# Antibody mutations at an acidic surface of acyl carrier protein

The antibody covered a surface of acyl carrier protein made of loops and adjoining helical segments, where a cluster of acidic side chains lay beside an uncharged stretch, with lysines nearby.

Target sequence: MASVEEKVKQIIVEQLGVDEGEVTPNASFVDDLGADSLDTVELVMAFEEAFEIEIPDEDAEKIRTVKDAVDYITAHAKGGK

Starting antibody Fv: VH: QVQLQESGPGLVKPSETLSLTCTVSGFTVGSNTWHWVRQAPGKGLEWLGVIYKTGRTRYNTPFTSRLTISVDTSKNQFSLKLSSVTAADTAVYYCAREDDGPFDHWGQGTLVTVSS VL: EIVLTQSPDFQSVTPKEKVTITCRASQSIDSYLHWYQQKPDQSPKLLIKHASTLASGIPSRFSGSGSGTDFTLTINSLEAEDAATYYCQQSFSILRTFGQGTKLEIK

Predicted structure:
């Protein structure tokens, strides 16, 4: 079973076209992985779909790094309870 | 098995370009993530930079203007060029393979001395 | 920049004793911390990956623990061949950093 971290990495690689080795926890989507504003919106939507969660806009703007995404999803995913 | 071997001139003059090659066997260079690390005599390890499968590079902050890492898939090699060298660049240079964070394979190291 | 500070800088030890080396990160790096052994005139060798996982071929007397900012490498029942310098390294960031090293000598 793939961990949240592994699934998040795979989504980022697919959505941003980056190498899996670039997807370190501290990597910024914008500054390190080259995401623009449309990419970040699409990335959040991909997380919502894959993990069957809803990410309010106010929370989405706080998700800036790979670790931010993993932490958020771990706290809010259906299997998290 | 994966084997890494550094090669290049052991003596480089100040202000010139240090150029090293890492020859890889056991793995395809284009399918892995590769690093360069150096160690000045009697000192600790210093990370220089990385080249990913995509050909994208990232360099340690002090080296961003002087360092180039590249890949030659036809020879199964990757390379380091460090321009404008000084005596402070005298070190043993290592190439290394990354496996999901740590460096699991290292070359034997090659000493490069910067001297007139 | 993530700074890794090791303690002690060097230690003289007797064979068969337990040895503990620490690495402190300047910020949380979760478990993205790795340990290497470097013997004189040799390249580094990976010992522990991701804080606590023993690398392939490494004797079970080596172990690692910790998360966040404080990490420990333990050598249970030191062997003479363990005389070396030990480095921690983080992979939490794209920009990798190493600790300054801990040198172990045999008494």
């Amino acid at each position: 079973m793939a961990s949240v971290e592994e699934k998040v990495k795979q989504i980022i690689v697919e959505q941003l076209g980056v190498d899996e080795g670039e997807v370190t926890p501290n990597a910024s989507f914008v500054d390190d992985l080259g995401a623009d504003s449309l990419d970040t919106v699409e990335l959040v939507m991909a997380f919502e779909e894959a993990f069957e969660i809803e990410i309010p806009d106010e929370d989405a703007e706080k998700i800036r790094t790979v670790k931010d995404a993993v932490d958020y999803i771990t706290a809010h995913a259906k299997g998290g309870k | 098995q994966v084997q890494l071997q550094e090669s290049g001139p052991g003596l480089v003059k100040p202000s010139e370009t240090l150029s090293l090659t890492c020859t890889v066997s056991g793995f395809t260079v284009g399918s892995n993530t590769w690093h360069w690390v150096r160690q000045a005599p009697g000192k600790g390890l210093e990370w220089l930079g990385v080249i990913y499968k995509t050909g994208r590079t990232r360099y340690n902050t002090p080296f961003t203007s002087r360092l180039t890492i590249s890949v030659d898939t036809s020879k199964n090699q990757f390379s380091l060029k460090l321009s404008s060298v000084t005596a402070a660049d005298t070190a043993v240079y290592y190439c290394a393979r990354e496996d999901d964070g740590p460096f699991d394979h290292w070359g034997q190291g090659t000493l490069v001395t910067v001297s007139s | 920049e993530i700074v890794l500070t090791q303690s002690p800088d060097f230690q003289s030890v007797t064979p068969k004793e337990k040895v503990t080396i620490t690495c402190r990160a300047s910020q949380s790096i979760d478990s993205y911390l790795h340990w290497y052994q470097q013997k004189p005139d040799q390249s580094p060798k990976l010992l522990i990956k991701h804080a606590s996982t023993l690398a392939s071929g490494i004797p079970s007397r080596f172990s690692g623990s910790g998360s966040g900012t404080d990490f420990t490498l333990t050598i249970n029942s030191l062997e003479a061949e363990d005389a070396a310098t030990y480095y921690c390294q983080q992979s939490f960031s794209i920009l990798r950093t190493f600790g300054q090293g801990t040198k172990l000598e045999i008494k």

Numbering runs sequentially along each chain. Every structure here was computed, and every outcome was judged from a predicted interface, not measured.

Heavy-chain CDR-H2 faced target D19, E20, G21 and E22, while light-chain CDR-L3 lay across target T24, P25 and N26 and reached D32 and K67. Each trial mutated the template, meaning the best design up to that point, and was compared with it.

## 1. Light-chain S93R

Light-chain S93R made predicted affinity much lower. The serine, in CDR-L3, had only grazed target T24 and N26, and with arginine the antibody could not be placed reliably. Such light contact did not explain the loss, although a long, charged side chain may have been hard to accommodate.

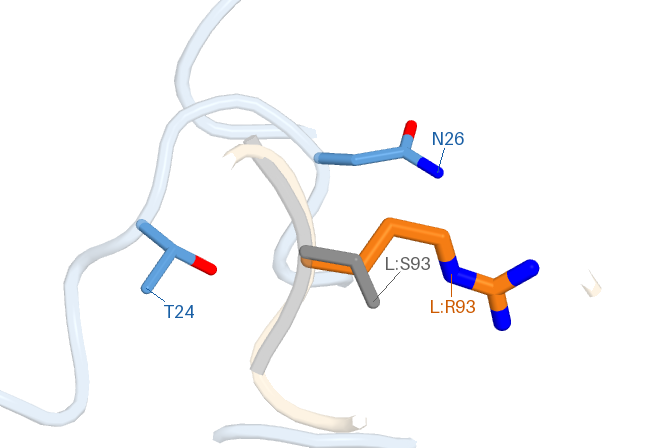
Light-chain S93R is shown with the old side chain in gray, the new one in orange, and target T24 and N26 in blue. The close-ups each come from a single predicted structure, whose polar contacts are dashed; a bond that most other predictions lack is treated as absent in the text.

## 2. Light-chain I94K

Light-chain I94K was predicted to be very harmful. This CDR-L3 isoleucine had rested against target T24 and D32, whereas the lysine variant gave no trustworthy complex. A positive charge near an aspartate can look attractive, but lysine may have fitted this partly uncharged site poorly.

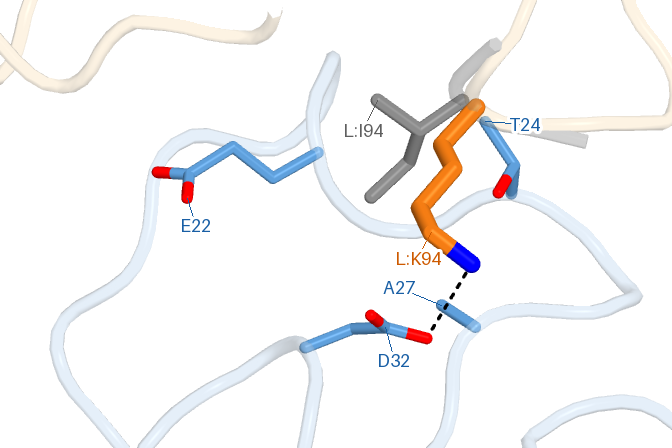
Light-chain I94K is shown beside target E22, T24, A27 and D32.

## 3. Light-chain F92R

With light-chain F92R, predicted affinity was far lower. The CDR-L3 phenylalanine had packed against target P25, N26 and K67, with a hydrogen bond between its backbone and that of N26. The variant's binding geometry was uncertain. Placing a positive charge near target K67 was one plausible cause.

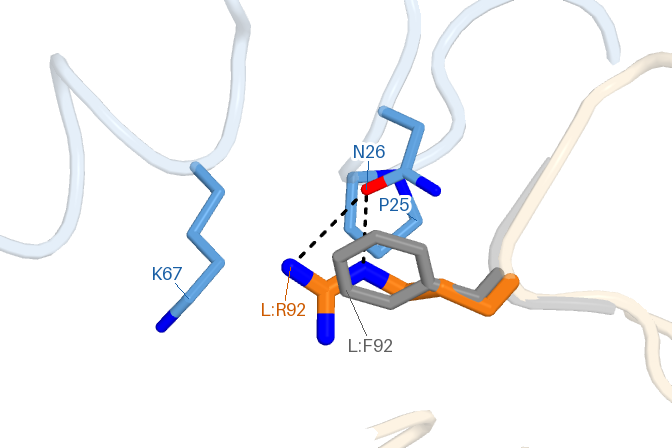
Light-chain F92R is shown with target P25, N26 and K67.

## 4. Light-chain F92N

Light-chain F92N was predicted to be harmless but no improvement, so the starting design remained the template. Asparagine kept the contact with target P25 and the backbone bond to N26, lost the packing against N26 and K67, and added a backbone hydrogen bond to T24.

Elsewhere, heavy-chain T54 gained a backbone hydrogen bond to target D19, heavy-chain D100 lost its salt bridge to target K9, and light-chain I94 stopped packing against target T24. These changes may have balanced out, and an aromatic ring appeared dispensable here.

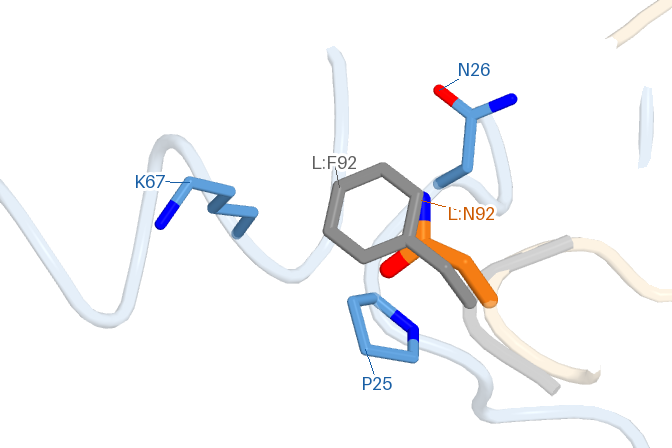
Light-chain F92N is shown with target P25, N26 and K67.

## 5. Heavy-chain Y52F

Heavy-chain Y52F gave higher predicted affinity and entered the template. Both rings lay against target D19, G21 and E22 from the same CDR-H2 position. The mutation removed only a hydroxyl group, and the unchanged contacts did not explain the gain.

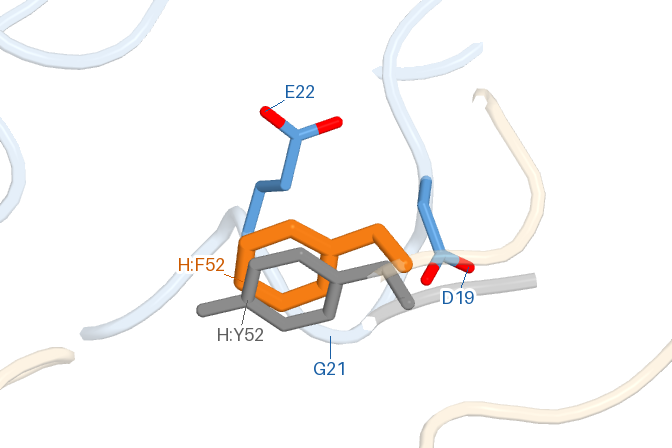
Heavy-chain Y52F is shown against target D19, G21 and E22.

## 6. Heavy-chain F52Q and R58N

Together, heavy-chain F52Q and R58N were predicted to be strongly harmful. In the template's CDR-H2, F52 had covered target D19, G21 and E22, and R58 had hydrogen-bonded to the backbone of target D32. No dependable arrangement emerged for the variant. Losing a flat ring over the glycine, a positive charge near the acidic surface, or both could have been responsible.

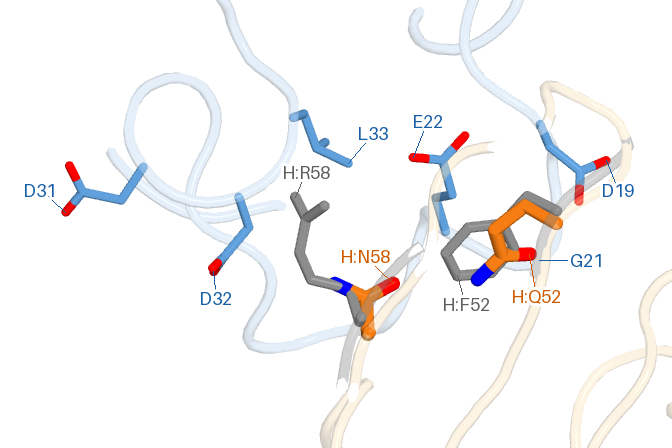
Heavy-chain F52Q and R58N are shown with target D19, G21, E22, D31, D32 and L33.

## 7. Heavy-chain T33I

Predicted affinity was higher after heavy-chain T33I, which was carried forward. The CDR-H1 threonine had hydrogen-bonded to target D19, and isoleucine packed against that residue instead. A salt bridge that heavy-chain K53 had made with D19 in the template also disappeared. Added packing may have outweighed these polar losses, since polar contacts must compete with water and often contribute less than they seem to.

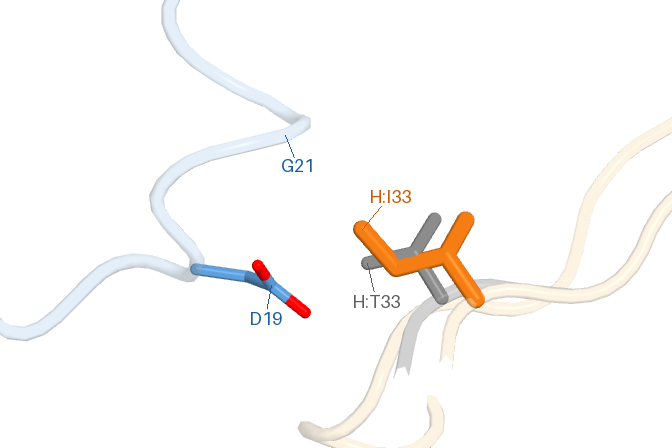
Heavy-chain T33I is shown near target D19 and G21.

## 8. Heavy-chain F52Y and R56T

Combining heavy-chain F52Y and R56T left predicted affinity much lower. Tyrosine retained the ring's contacts with target D19, G21 and E22. Threonine still touched target E22 but lacked the arginine's salt bridge to it and its hydrogen bond to the target D32 backbone.

Heavy-chain R58 also traded its salt bridge with target D32 for a bond to that residue's backbone, and light-chain I94 shifted its packing from target E22 to D32. Weaker charge pairing was a plausible explanation, though the trial did not separate the mutations.

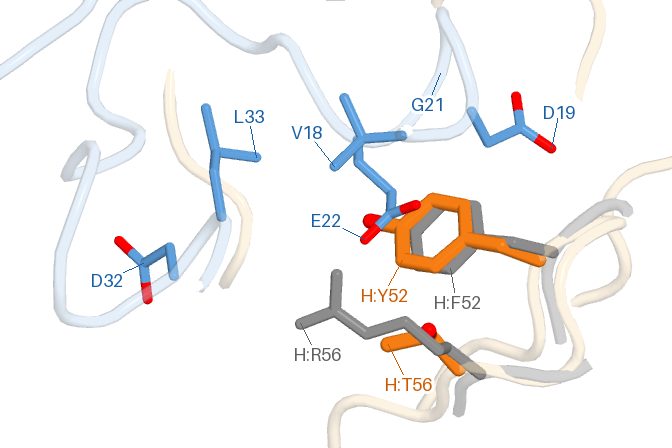
Heavy-chain F52Y and R56T are shown with target V18, D19, G21, E22, D32 and L33.

## 9. Heavy-chain K53R

Heavy-chain K53R was predicted to be helpful and joined the template. The CDR-H2 lysine had packed against target D19 and made a backbone hydrogen bond to it. Arginine preserved these contacts and added salt bridges to target D19 and E20. Because the charge was unchanged, the advantage probably came from the reach and shape of the guanidinium group, which pairs well with carboxylates.

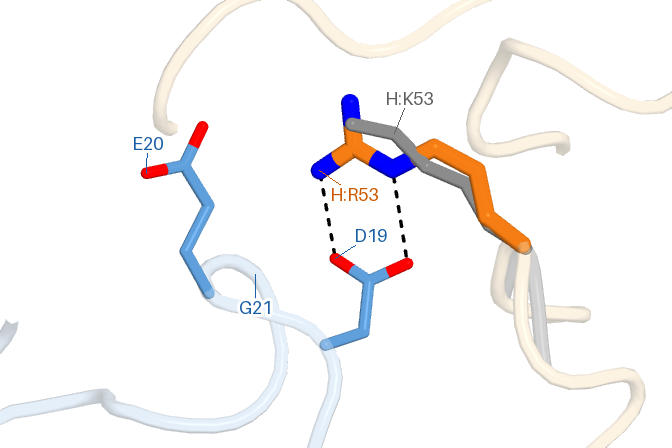
Heavy-chain K53R is shown beside target D19, E20 and G21.

## 10. Heavy-chain T54K and D100W

Predicted affinity fell sharply with heavy-chain T54K and D100W. In CDR-H2, threonine had packed against target D19, whereas lysine lay against V18 and hydrogen-bonded to the G17 backbone. In CDR-H3, tryptophan replaced the aspartate's salt bridge to target K9 with packing against E20. Heavy-chain I33 also lost contact with target D19. The new interactions apparently failed to replace the old ones, but neither mutation could be blamed alone.

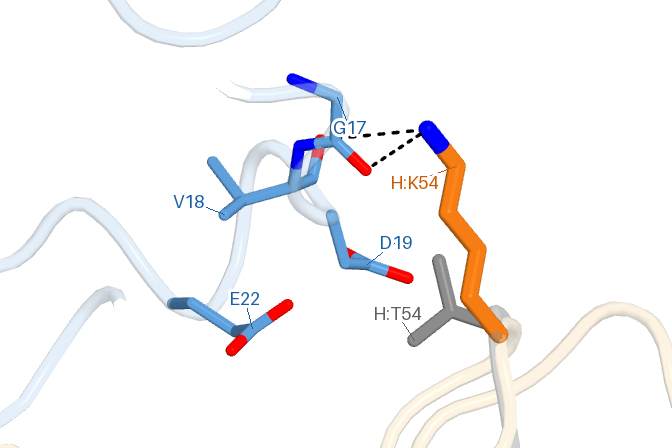
Heavy-chain T54K is shown with target G17, V18, D19 and E22.

## 11. Heavy-chain R53E

Heavy-chain R53E was predicted to be very harmful. Glutamate kept the packing and backbone hydrogen bond to target D19, but it lost the salt bridges to D19 and E20 and set a negative charge close to D19. Turning attraction into repulsion most likely explained the result.

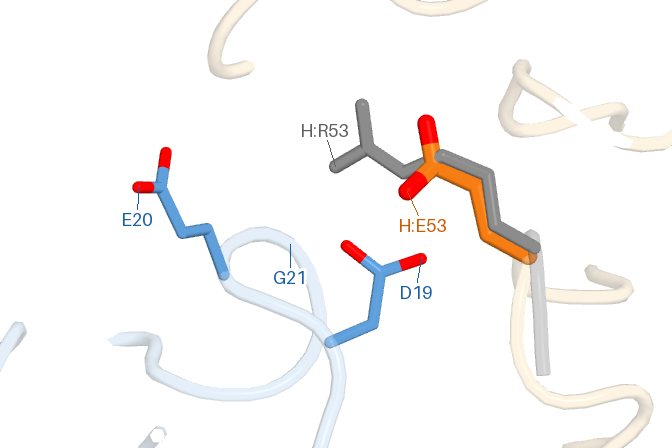
Heavy-chain R53E is shown beside target D19, E20 and G21.

## 12. Heavy-chain R53T and light-chain I94S

The variant with heavy-chain R53T and light-chain I94S had far lower predicted affinity. Threonine kept the packing and backbone bond to target D19 and added a hydrogen bond, but the arginine's salt bridges vanished. Isoleucine had packed against target E22 and T24, with a backbone hydrogen bond to T24, while serine merely brushed T24 and N26.

Heavy-chain T54 gained packing against target V18 and a hydrogen bond to E22. These seemed insufficient to offset the loss of charge on one chain and packing on the other.

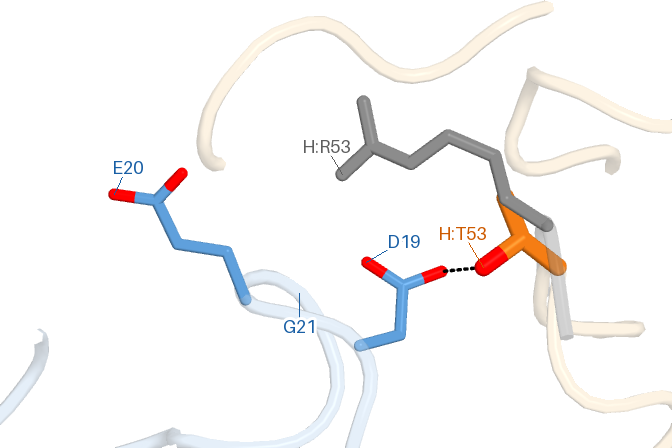
Heavy-chain R53T is shown with target D19, E20 and G21.

## 13. Light-chain F92Y

Light-chain F92Y left predicted affinity about the same and was not kept. Tyrosine preserved the packing against target P25 and N26 and the backbone bond to N26, but not the K67 contact. The salt bridge from heavy-chain D100 to target K9 was also lost. As with asparagine, the result suggested that the P25 contact and backbone pairing mattered more than the exact side chain.

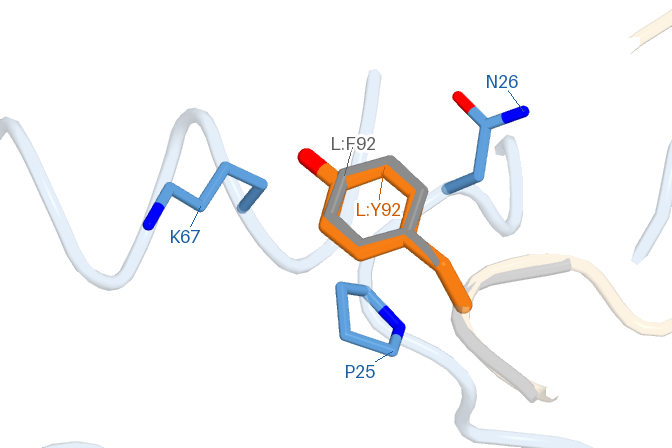
Light-chain F92Y is shown with target P25, N26 and K67.

## 14. Heavy-chain R53T and R56Q

Heavy-chain R53T with R56Q was predicted to be strongly harmful. Threonine again hydrogen-bonded to target D19 in place of the salt bridges to D19 and E20. Glutamine scarcely reached target E22, losing the salt bridge there and the bond to the D32 backbone. Heavy-chain T54 again gained contacts with target V18 and E22. Neutral polar groups appeared to be poor substitutes for this pair of arginines, although their separate contributions were unresolved.

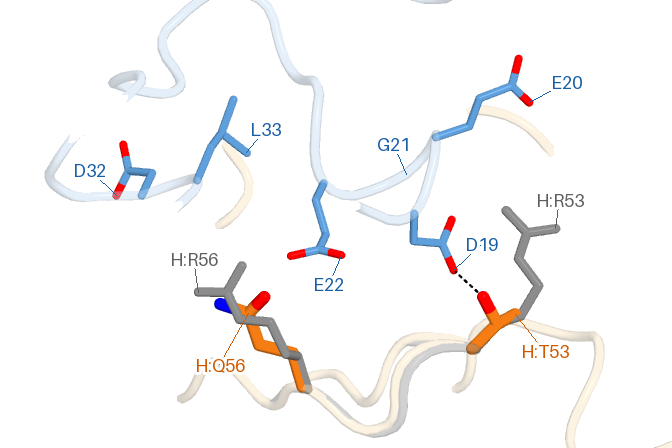
Heavy-chain R53T and R56Q are shown with target D19, E20, G21, E22, D32 and L33.

## 15. Heavy-chain I33Y and light-chain Y32R

Heavy-chain I33Y and light-chain Y32R together made predicted affinity much lower. The isoleucine had rested on target D19 and the CDR-L1 tyrosine on target P25, but the variant had no reliable placement. A bulky ring may have crowded the D19 site, or arginine may have been a poor partner for proline. The trial could not distinguish these possibilities.

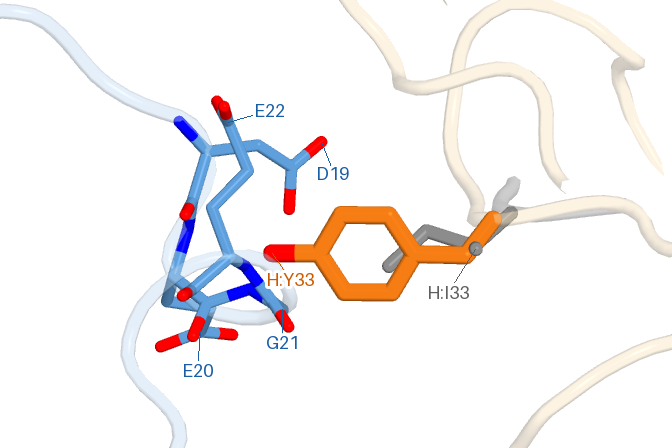
Heavy-chain I33Y is shown near target D19, E20, G21 and E22, with the variant laid onto the earlier design's pose.

## 16. Heavy-chain F52Y and light-chain I94Q

Heavy-chain F52Y and light-chain I94Q were jointly predicted to be helpful, and both entered the template. The restored tyrosine kept the ring's contacts with target D19, G21 and E22. Glutamine retained isoleucine's packing against target E22 and T24 and its backbone bond to T24, while adding a hydrogen bond to the E22 backbone. Heavy-chain D100 lost its salt bridge to target K9.

An uncharged side chain that could both pack and hydrogen-bond plausibly suited this site, but I94Q was never tested alone, so the gain belonged to the pair.

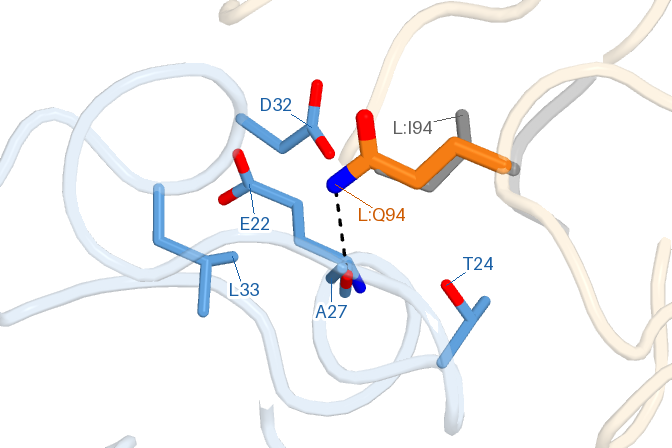
Light-chain I94Q is shown among target E22, T24, A27, D32 and L33.

## 17. Heavy-chain R53K

With heavy-chain R53K, predicted affinity was lower, so arginine stayed. Both residues packed against target D19 and made a backbone hydrogen bond and a salt bridge to it, and heavy-chain T54 even gained contacts with target V18 and E22. The contacts did not explain the decline, but it agreed with the preference for arginine in trial 9.

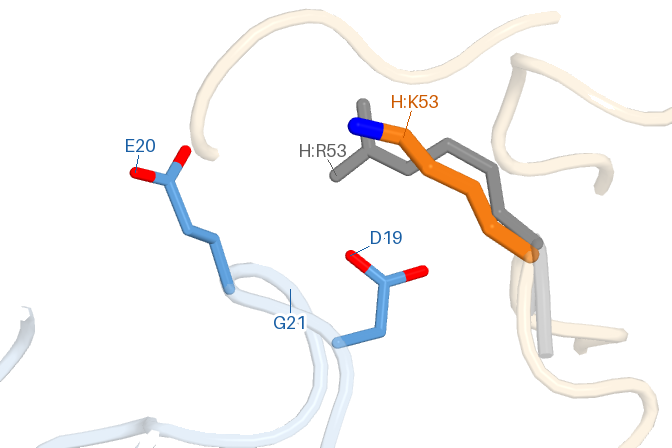
Heavy-chain R53K is shown beside target D19, E20 and G21.

## The final design and what the target favored

The best design came from trial 16. It differed from the start by heavy-chain T33I and K53R and light-chain I94Q, with heavy-chain position 52 back at tyrosine. Its predicted affinity was far higher than the starting design's, and its interface was modelled with confidence.

Final sequence: VH: QVQLQESGPGLVKPSETLSLTCTVSGFTVGSNIWHWVRQAPGKGLEWLGVIYRTGRTRYNTPFTSRLTISVDTSKNQFSLKLSSVTAADTAVYYCAREDDGPFDHWGQGTLVTVSS VL: EIVLTQSPDFQSVTPKEKVTITCRASQSIDSYLHWYQQKPDQSPKLLIKHASTLASGIPSRFSGSGSGTDFTLTINSLEAEDAATYYCQQSFSQLRTFGQGTKLEIK

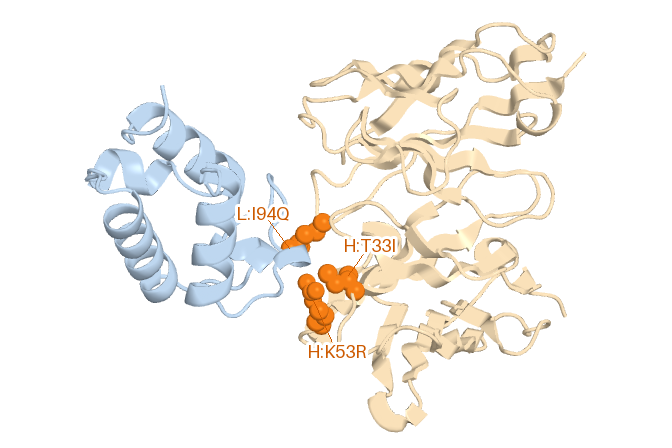
The final complex is shown with the target in pale blue, the antibody in pale orange, and side chains that differ from the start as orange spheres.

The predictions favored a positively charged heavy-chain CDR-H2, with R53 at target D19, R56 at E22 and R58 at D32. Evidence was clearest at position 53, where arginine outperformed lysine and glutamate, while the other arginines were changed only in combinations. Around these charges, the predictions favored heavy-chain I33 against target D19 and an aromatic ring at heavy-chain position 52 over target D19, G21 and E22.

On the light chain, they favored uncharged side chains along target T24, P25 and N26. Position 92 accepted phenylalanine, tyrosine or asparagine, and position 94 did best as glutamine alongside heavy-chain Y52. Light-chain Y32 remained against target P25 and light-chain D30 paired with target K67, whereas the salt bridge to target K9 appeared dispensable.

The changes to avoid, by these predictions, were a negative charge at heavy-chain position 53, combinations that removed CDR-H2 arginines, and long, positively charged side chains at light-chain positions 92 to 94.